# Substitution analysis of a minibinder against a subtilase-type protease inhibitor

The target was a subtilase-type protease inhibitor from Streptomycetaceae.

Target sequence: MKTLHMVAATTLILLAAQAPALGQGVVPDPNPGLQLTVAARDGSWARSAGLACDPFPHGSHPLAVPACTALSAANGDFDALPGQPGVCRDPYQPVAVSARGEFHGHPVDWRKKFANLCVLKAATGPVFAFARG

Starting binder sequence: SIIEMMVAALLKQLKKVVDALLASGGDTDYMNEARNIMWDLYVKARNSPKLVREYKKVLRALLKKLKGSKERKKPNVKVVMTAIKKMIAKLDSL

This is the structural model for those sequences.
């Protein structure tokens, strides 16, 4: 049940960021952005970061500039992220990773599991690099 | 008004953070803080033409300060200059 607490908190943040109550006509400029999460599959920890790339990289993400650069290179496709080369010998400590929200006006609802943080970094580069303490 | 007071305080904070960015030679934490303050200012000022004008005046002054600085070629200083230009363009589009 520990993962339900972390997922529920993440879901509430994403729902608020999507603000479905905004109507037609004179619409306030939305705050387009992504809520990114990395959670240990055993429920021992979770980390999240807000990342917005428009009009410039901003949010709580510590590496917003390179993260937005990587997302632009992949055209917002998280499965196409350029990553970083490397060989991972780290133990199996699986993480669940998600991205929800918008990138360049394109809706994002992406989830994936990785064998450990090293494999995550190799696949996604700086985009989820907020999960190491 | 409360919004006007918040915007005034954030503008003062933005000026201080840009000064700290230059004094530090382009510290990453000040670069990140400056960009986040600029977004917070946009959210608070965007519905007031008066506050938008005030915000743009400060942004233009900060851009001139950054362009005239010995630190202007530092990567993190360039990032903030680019963000200022993009914020001015977004405010002009309102």
């Amino acid at each position: 049940m520990k993962t339900l607490h972390m997922v529920a908190a993440t879901t509430l943040i994403l729902l608020a960021a999507q603000a479905p109550a905004l109507g037609q006509g004179v619409v306030p400029d939305p705050n387009p952005g992504l809520q990114l999460t990395v959670a240990a599959r055993d429920g021992s920890w979770a980390r999240s970061a807000g990342l917005a790339c428009d009009p410039f990289p901003h949010g709580s993400h510590p590496l917003a500039v390179p993260a937005c650069t990587a997302l632009s290179a992949a055209n917002g496709d998280f499965d196409a992220l350029p990553g970083q080369p490397g060989v991972c010998r780290d133990p199996y400590q699986p993480v669940a990773v998600s991205a929800r929200g918008e990138f360049h006006g394109h809706p994002v609802d992406w989830r994936k599991k990785f064998a450990n943080l090293c494999v995550l970094k190799a696949a996604t580069g700086p985009v989820f690099a907020f999960a190491r303490g | 008004s409360i919004i006007e007071m918040m915007v005034a305080a954030l503008l003062k904070q933005l000026k201080k953070v840009v000064d700290a960015l230059l004094a530090s030679g382009g510290d990453t934490d000040y670069m990140n803080e400056a960009r986040n303050i600029m977004w917070d200012l946009y959210v608070k000022a965007r519905n007031s033409p008066k506050l938008v004008r005030e915000y743009k005046k400060v942004l233009r002054a900060l851009l001139k300060k950054l362009k005239g600085s010995k630190e202007r070629k530092k990567p993190n200083v360039k990032v903030v200059m680019t963000a200022i230009k993009k914020m001015i363009a977004k405010l002009d589009s309102l």

All structures and binding outcomes described here were computed from models of the complex, and none was measured.

## 1. Asp92Asn

Asp92Asn, applied to the starting binder, yielded a mutant predicted to bind about as well as its parent. Neither side chain made a consistent contact with the target from this position in helix 4, which suggested that the negative charge mattered little to binding. The starting sequence remained the working design, the best so far and the parent of the next mutant.

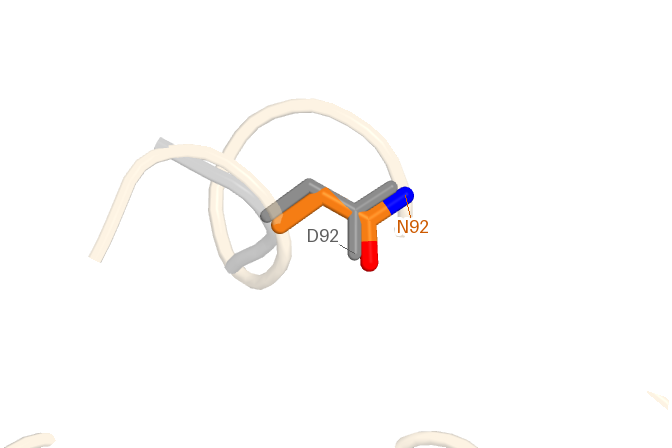
Asp92Asn, with the old side chain in gray and the new in orange; target residues, blue in close-ups, are too distant to appear here. The close-ups each come from a single predicted structure, whose polar contacts are dashed; a bond that most other predictions lack is treated as absent in the text.

## 2. Lys86Tyr

Against the working design, Lys86Tyr was predicted to bind far more weakly. Lys86, in helix 4, had rested against target Pro55 and Phe56, whereas the mutant could not be placed reliably on the target. Lysine can pack through its flexible hydrocarbon stem, and a rigid aromatic ring may not have fitted the same space. The lysine was kept.

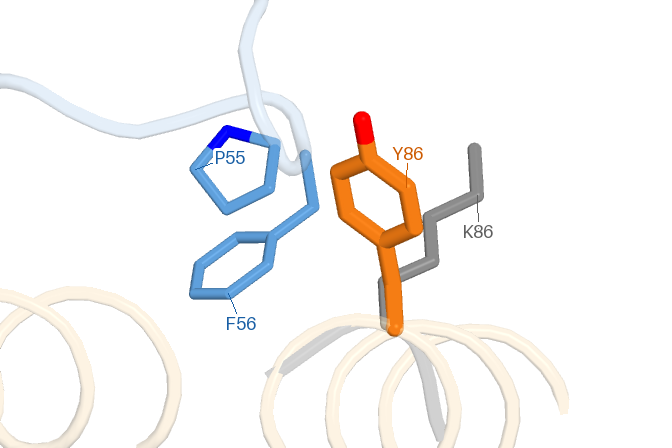
Lys86Tyr, overlaid on the parent pose beside target Pro55 and Phe56.

## 3. Asn36Leu

Within the binder, Asn36Leu greatly decreased the predicted affinity and was discarded. Asn36, in helix 2, had formed a hydrogen bond to the backbone of target Gly59, and the mutant gave no dependable model of the complex. Glycine leaves its backbone unusually accessible to a polar partner. Leucine is close to asparagine in size, but its side chain cannot form hydrogen bonds, which probably accounted for the loss.

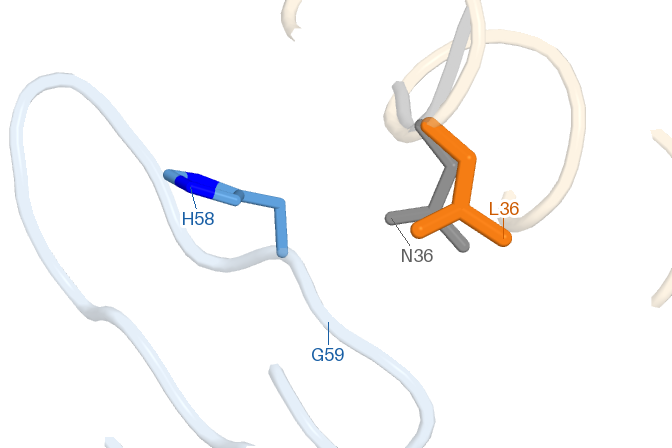
Asn36Leu, overlaid on the parent pose beside target His58 and Gly59.

## 4. Trp39Gln

Where Trp39Gln was made, the computed affinity fell steeply. Trp39, one turn along helix 2 from Asn36, had lain against target Pro55 and His58; with glutamine, the binding arrangement became uncertain. Glutamine retains a hydrogen-bond donor but lacks the broad indole face, which presumably suited the proline and histidine rings. The tryptophan stayed.

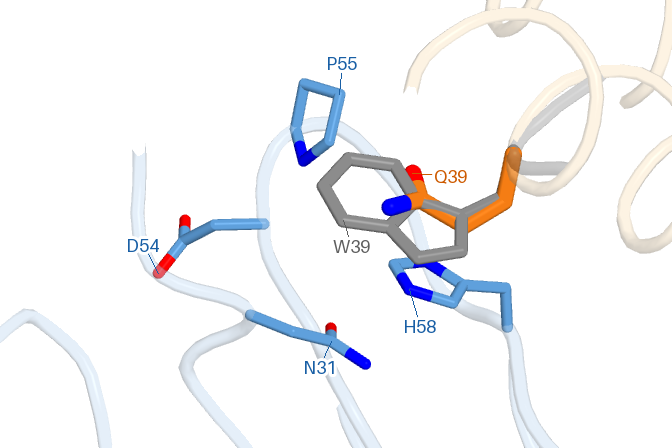
Trp39Gln, overlaid on the parent pose beside target Asn31, Asp54, Pro55 and His58.

## 5. Asn36Ser

Binding was modelled for Asn36Ser, which hurt it severely. No reliable complex emerged once the asparagine bonded to the backbone of target Gly59 was replaced. Serine can form hydrogen bonds, so polarity alone appeared insufficient, perhaps because the shorter side chain could not reach. The working design was unchanged.

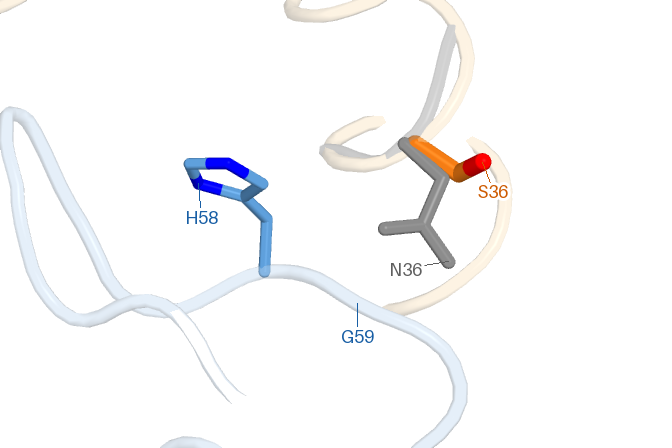
Asn36Ser, overlaid on the parent pose beside target His58 and Gly59.

## 6. Tyr42Lys

The predicted outcome of Tyr42Lys was a large loss of binding, and the tyrosine was retained. Tyr42, in helix 2, had no persistent target contact in the working design, yet the mutant lacked a well-defined bound position. The contacts therefore did not explain the result, although the ring may have supported the neighbouring binder residue Trp39.

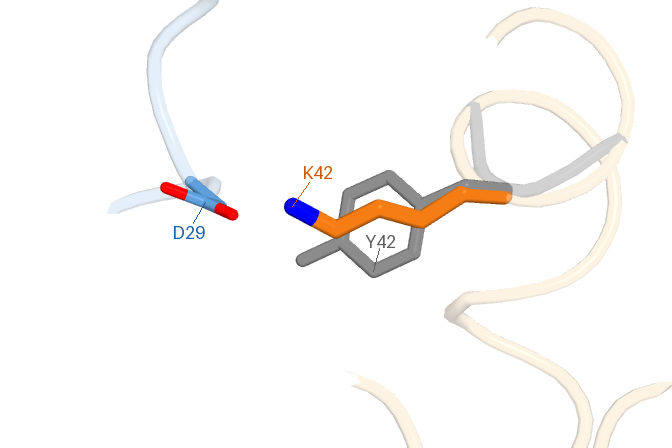
Tyr42Lys, overlaid on the parent pose beside target Asp29.

## 7. Trp39Ile

Trp39Ile yielded a binder expected to hold the target far more loosely, and it was set aside. The tryptophan had packed against target Pro55 and His58, but isoleucine supported no trustworthy arrangement. Together with the glutamine mutant, this suggested that neither polarity nor hydrophobicity could stand in for a large, flat ring system.

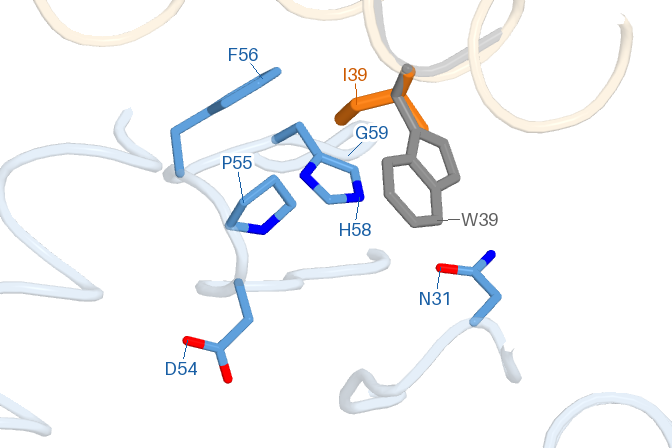
Trp39Ile, overlaid on the parent pose beside target Asn31, Asp54, Pro55, Phe56, His58 and Gly59.

## 8. Ile37Thr

Compared with the working design, Ile37Thr was predicted to bind more strongly. Neither residue at this helix 2 position engaged the target consistently, and the differences appeared elsewhere. Binder Trp39 gained hydrogen bonds to target Asp29 and His58, along with packing against Asp29, while binder Lys86 lost its contact with target Pro55.

The benefit therefore seemed indirect. A smaller, more polar side chain may have altered how helix 2 sat within the binder and so presented the tryptophan more favorably to the target's loops. The Ile37Thr mutant became the working design.

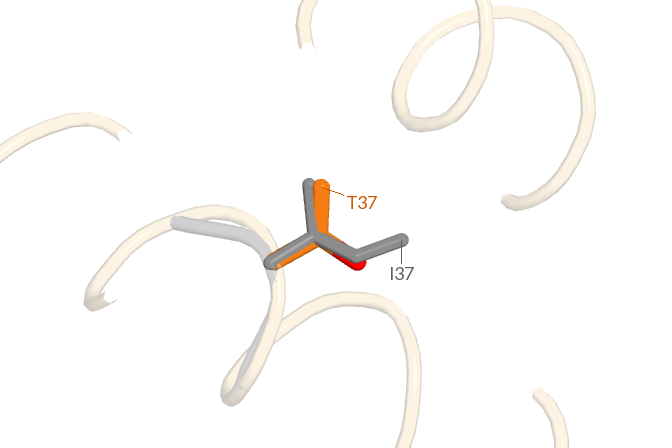
Ile37Thr, with the previous binder overlaid on the new pose and no target residue near enough to draw.

## 9. Val43Lys

The Val43Lys substitution sharply decreased the binder's modelled affinity and was not adopted. Val43, in helix 2, had sat against target Val27, Asp29 and Pro30, and the mutant could not be positioned with confidence. Although lysine could in principle pair with the aspartate, a long, charged side chain probably suited the nonpolar valine and proline surface poorly.

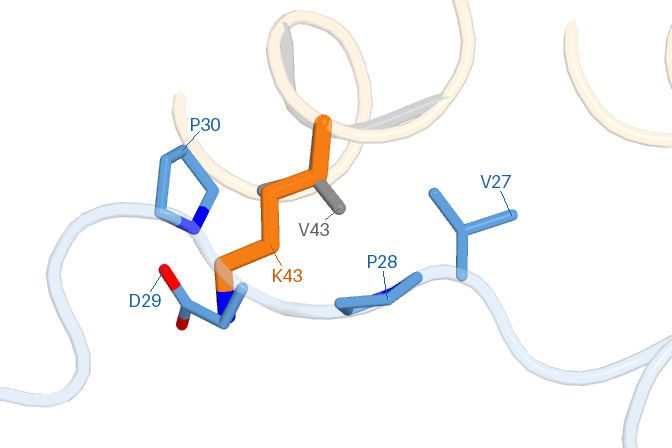
Val43Lys, overlaid on the parent pose beside target Val27, Pro28, Asp29 and Pro30.

## 10. Ala83Tyr

With Ala83Tyr in place, the predicted affinity dropped a long way. The methyl group of Ala83, in helix 4, had touched target Phe56, whereas the tyrosine mutant had no clear binding mode. The small alanine probably left room for the phenylalanine to approach the helix, room that a tyrosine would have filled. Alanine was retained.

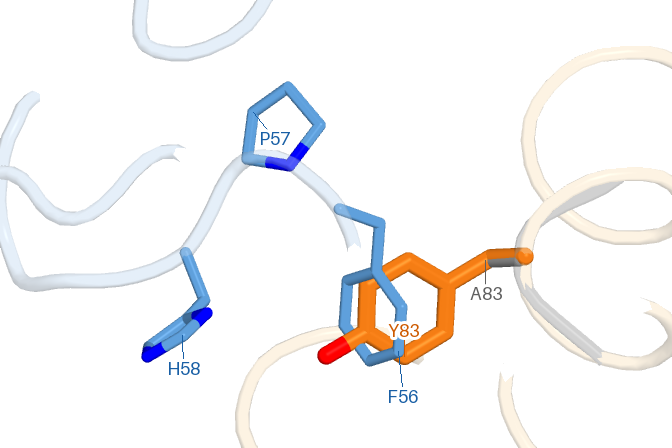
Ala83Tyr, overlaid on the parent pose beside target Phe56, Pro57 and His58.

## 11. Asn32Ser

Binding was computed for Asn32Ser, which impaired it greatly. Binder Asn32, in helix 2, had hydrogen-bonded to the backbone of target Pro62, and the mutant's placement was unresolved. As at position 36, a short hydroxyl side chain may have lacked the reach or geometry of the amide. The substitution was dropped.

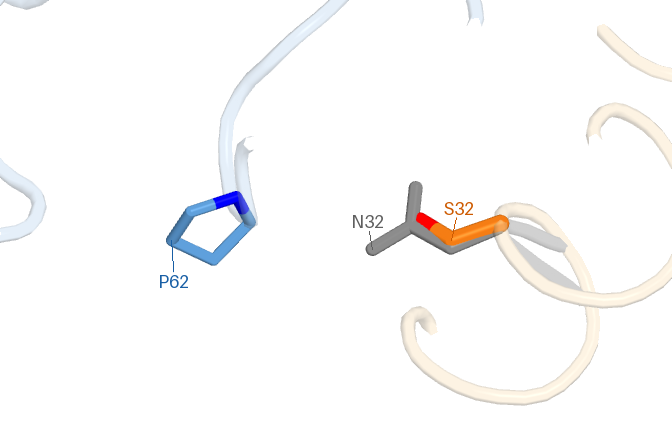
Asn32Ser, overlaid on the parent pose beside target Pro62.

## 12. Asn36Thr

The outcome of Asn36Thr was a large predicted loss of binding, so asparagine again stayed. The parent's hydrogen bond to the backbone of target Gly59 had no identifiable replacement, since the mutant complex was too uncertain to interpret. Leucine, serine and threonine had now fared alike, implying that this site required both the length and the hydrogen-bonding groups of asparagine.

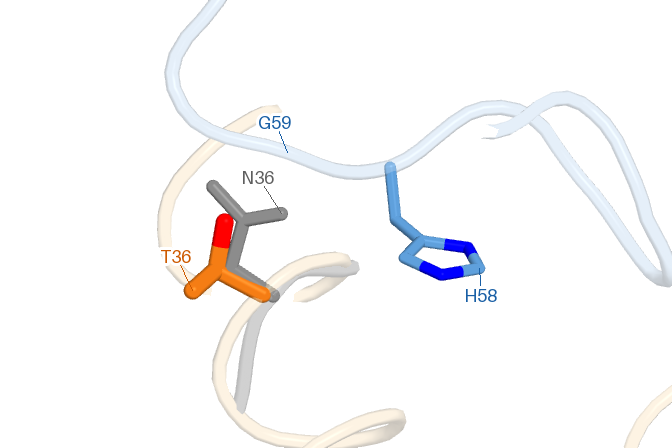
Asn36Thr, overlaid on the parent pose beside target His58 and Gly59.

## 13. Trp39His

Trp39His, applied to the working design, yielded a much looser binder in the predictions. In this background, Trp39 hydrogen-bonded to target Asp29 and His58 and packed against both, as well as against target Pro30, Asn31 and Pro55. The mutant gave no convincing bound structure. Histidine keeps an aromatic ring and an NH donor, but its single ring was probably too small to bridge these separate stretches of target loop. Tryptophan was kept.

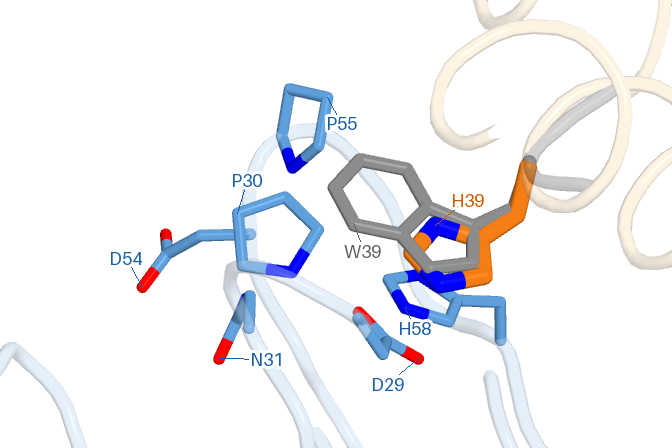
Trp39His, overlaid on the parent pose beside target Asp29, Pro30, Asn31, Asp54, Pro55 and His58.

## 14. Arg35Leu

Relative to the working design, Arg35Leu gave stronger predicted binding. Arg35, in helix 2, had packed against target Phe56 and hydrogen-bonded to the backbone of target Pro57. Leucine kept the packing without the hydrogen bond, and the binder shifted on the target. Binder Met31 and Val79 both came to rest on target Val65, and binder Lys86 regained target Pro55. In exchange, binder Trp39 lost its hydrogen bonds to target Asp29 and His58 and its packing against Asp29.

A compact hydrophobic side chain is a natural partner for a phenyl ring, and the wider nonpolar contact of the new pose apparently outweighed the lost polar interactions. Arg35Leu joined Ile37Thr in the working design.

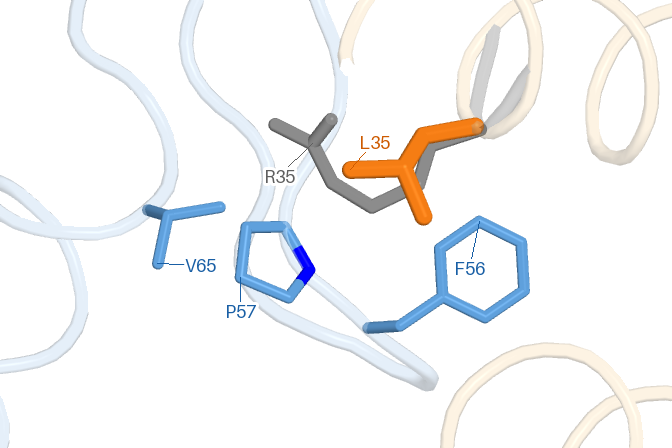
Arg35Leu, with the previous binder overlaid on the new pose beside target Phe56, Pro57 and Val65.

## 15. Ser24Thr

Within the binder, Ser24Thr did not appreciably alter the computed affinity. Neither residue at this helix 1 position held a contact with the target. The pose nevertheless moved: binder Tyr42 exchanged target Pro30 for Asp29, and binder Trp39 lost its packing against target Asn31. These rearrangements apparently had little net effect, and the substitution was not carried forward.

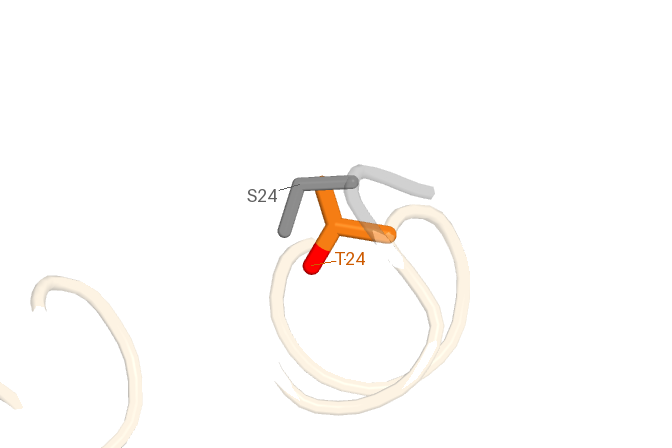
Ser24Thr, with no target residue near enough to draw.

## 16. Asp92Asn

When Asp92Asn was made again, now alongside Thr37 and Leu35, the predicted affinity was preserved. The binder's placement changed, but position 92 still had no lasting target contact with either side chain. Its charge thus appeared dispensable in both backgrounds, and the working design kept the aspartate.

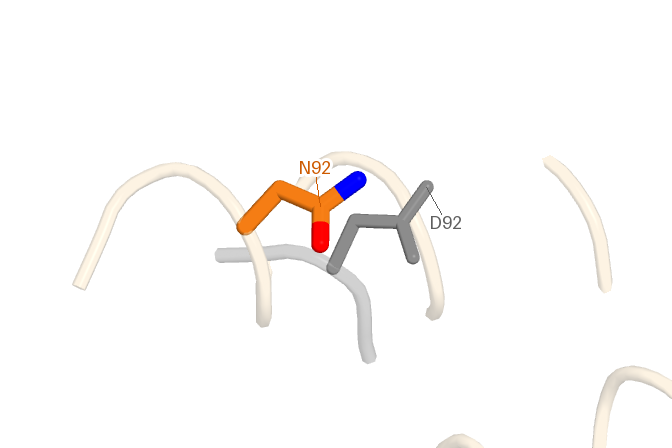
Asp92Asn, with no target residue close enough to be shown.

## 17. Met31Trp

Binding was modelled for Met31Trp, which weakened it. Both methionine and tryptophan reached target Val65 from helix 2, but the pose shifted and binder Tyr42 lost its contact with target Pro30. The bulky indole gained no new partner and may have displaced the helix where the flexible methionine could adapt. Met31 was retained.

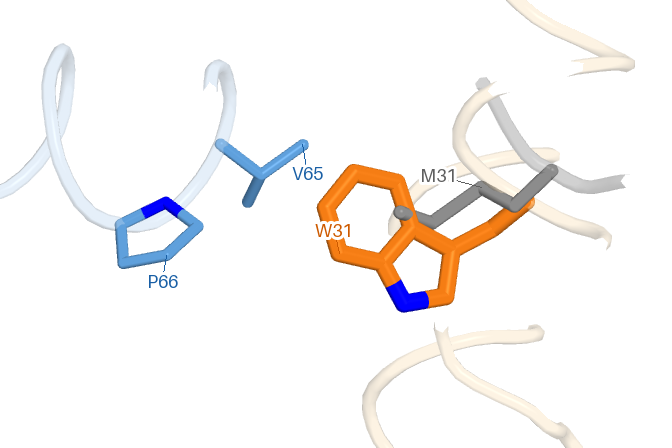
Met31Trp beside target Val65 and Pro66.

## 18. Asn32Phe

The computed outcome of Asn32Phe was a large loss of binding. Phenylalanine lay along target Pro62, Leu63, Ala64 and Val65, but the asparagine's hydrogen bond to the Pro62 backbone was gone. Touching more of the target evidently did not compensate. Taken with the serine mutant, this pointed to a need for a precisely placed amide, and the asparagine stayed.

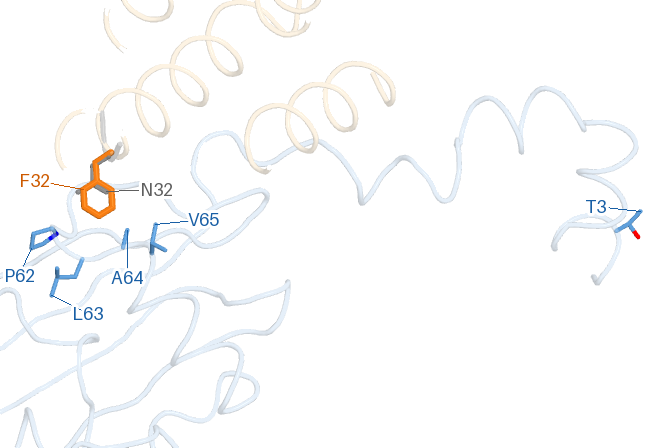
Asn32Phe beside target Thr3, Pro62, Leu63, Ala64 and Val65.

## 19. Val79Arg

Val79Arg yielded a binder predicted to be far looser than the working design, and it was rejected. Arginine still met target Val65 from helix 4, as valine had, while the contact with target Pro30 passed from binder Tyr42 to Val43. These modest changes did not explain so large a loss. One possible cost was the placement of a bulky, charged group beside a nonpolar side chain, where it would be less well hydrated.

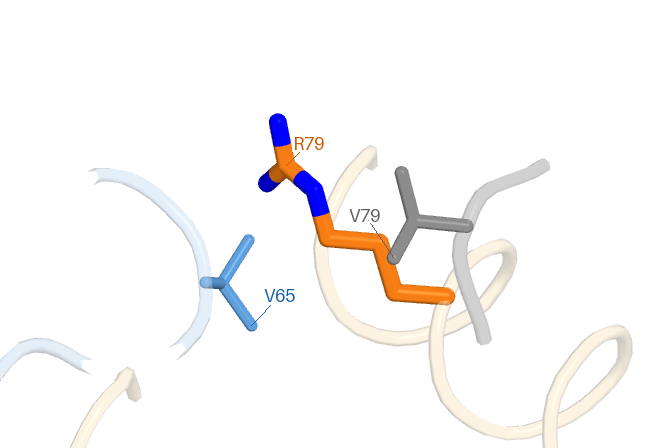
Val79Arg beside target Val65.

## The final design and the preferences of the target

The best design overall carried Arg35Leu and Ile37Thr and was predicted to bind far better than the starting binder, with a confidently modelled interface formed by helices 2 and 4.

Final binder sequence: SIIEMMVAALLKQLKKVVDALLASGGDTDYMNEALNTMWDLYVKARNSPKLVREYKKVLRALLKKLKGSKERKKPNVKVVMTAIKKMIAKLDSL

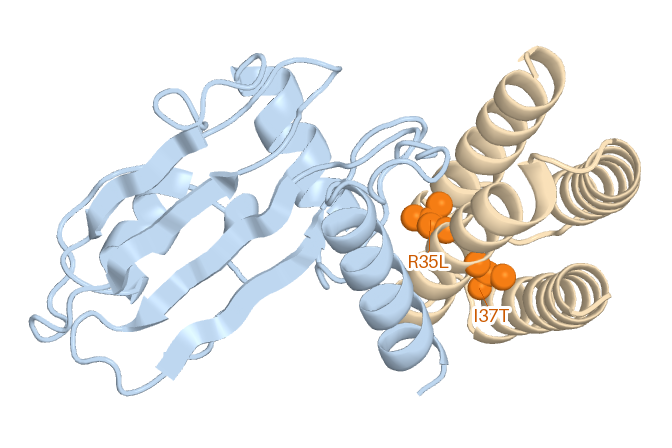
The whole final complex, with the target in pale blue, the binder in pale orange and the substituted side chains, Leu35 and Thr37, as orange spheres.

Along helix 2, the predictions favored asparagines at positions 32 and 36, bonded to the backbone of target Pro62 and Gly59 respectively, and a tryptophan at position 39 spanning target Pro30, Asn31, Pro55 and His58. Every replacement tried at these positions was heavily penalized. Binder Tyr42 and Arg46 also packed against target Pro30, although Arg46 was never varied.

Elsewhere, the predictions favored nonpolar contacts from side chains of modest bulk. Binder Leu35, Ala83 and Met87 gathered around target Phe56, binder Met31 and Val79 met target Val65, and binder Lys86 and Lys90 lay against target Pro55; of these, Met87 and Lys90 went untested. Threonine was preferred to isoleucine at position 37 despite making no steady contact, whereas conservative changes at positions 24 and 92 were neutral.

The changes to avoid, according to the models, were removal of either asparagine amide, a smaller residue at position 39, large aromatic rings at positions 31, 83 and 86, and positive charges at positions 42, 43 and 79. Overall, the predictions favored a binder that hydrogen-bonded precisely to the target's loop backbone and fitted its prolines, Phe56 and Val65 without crowding them.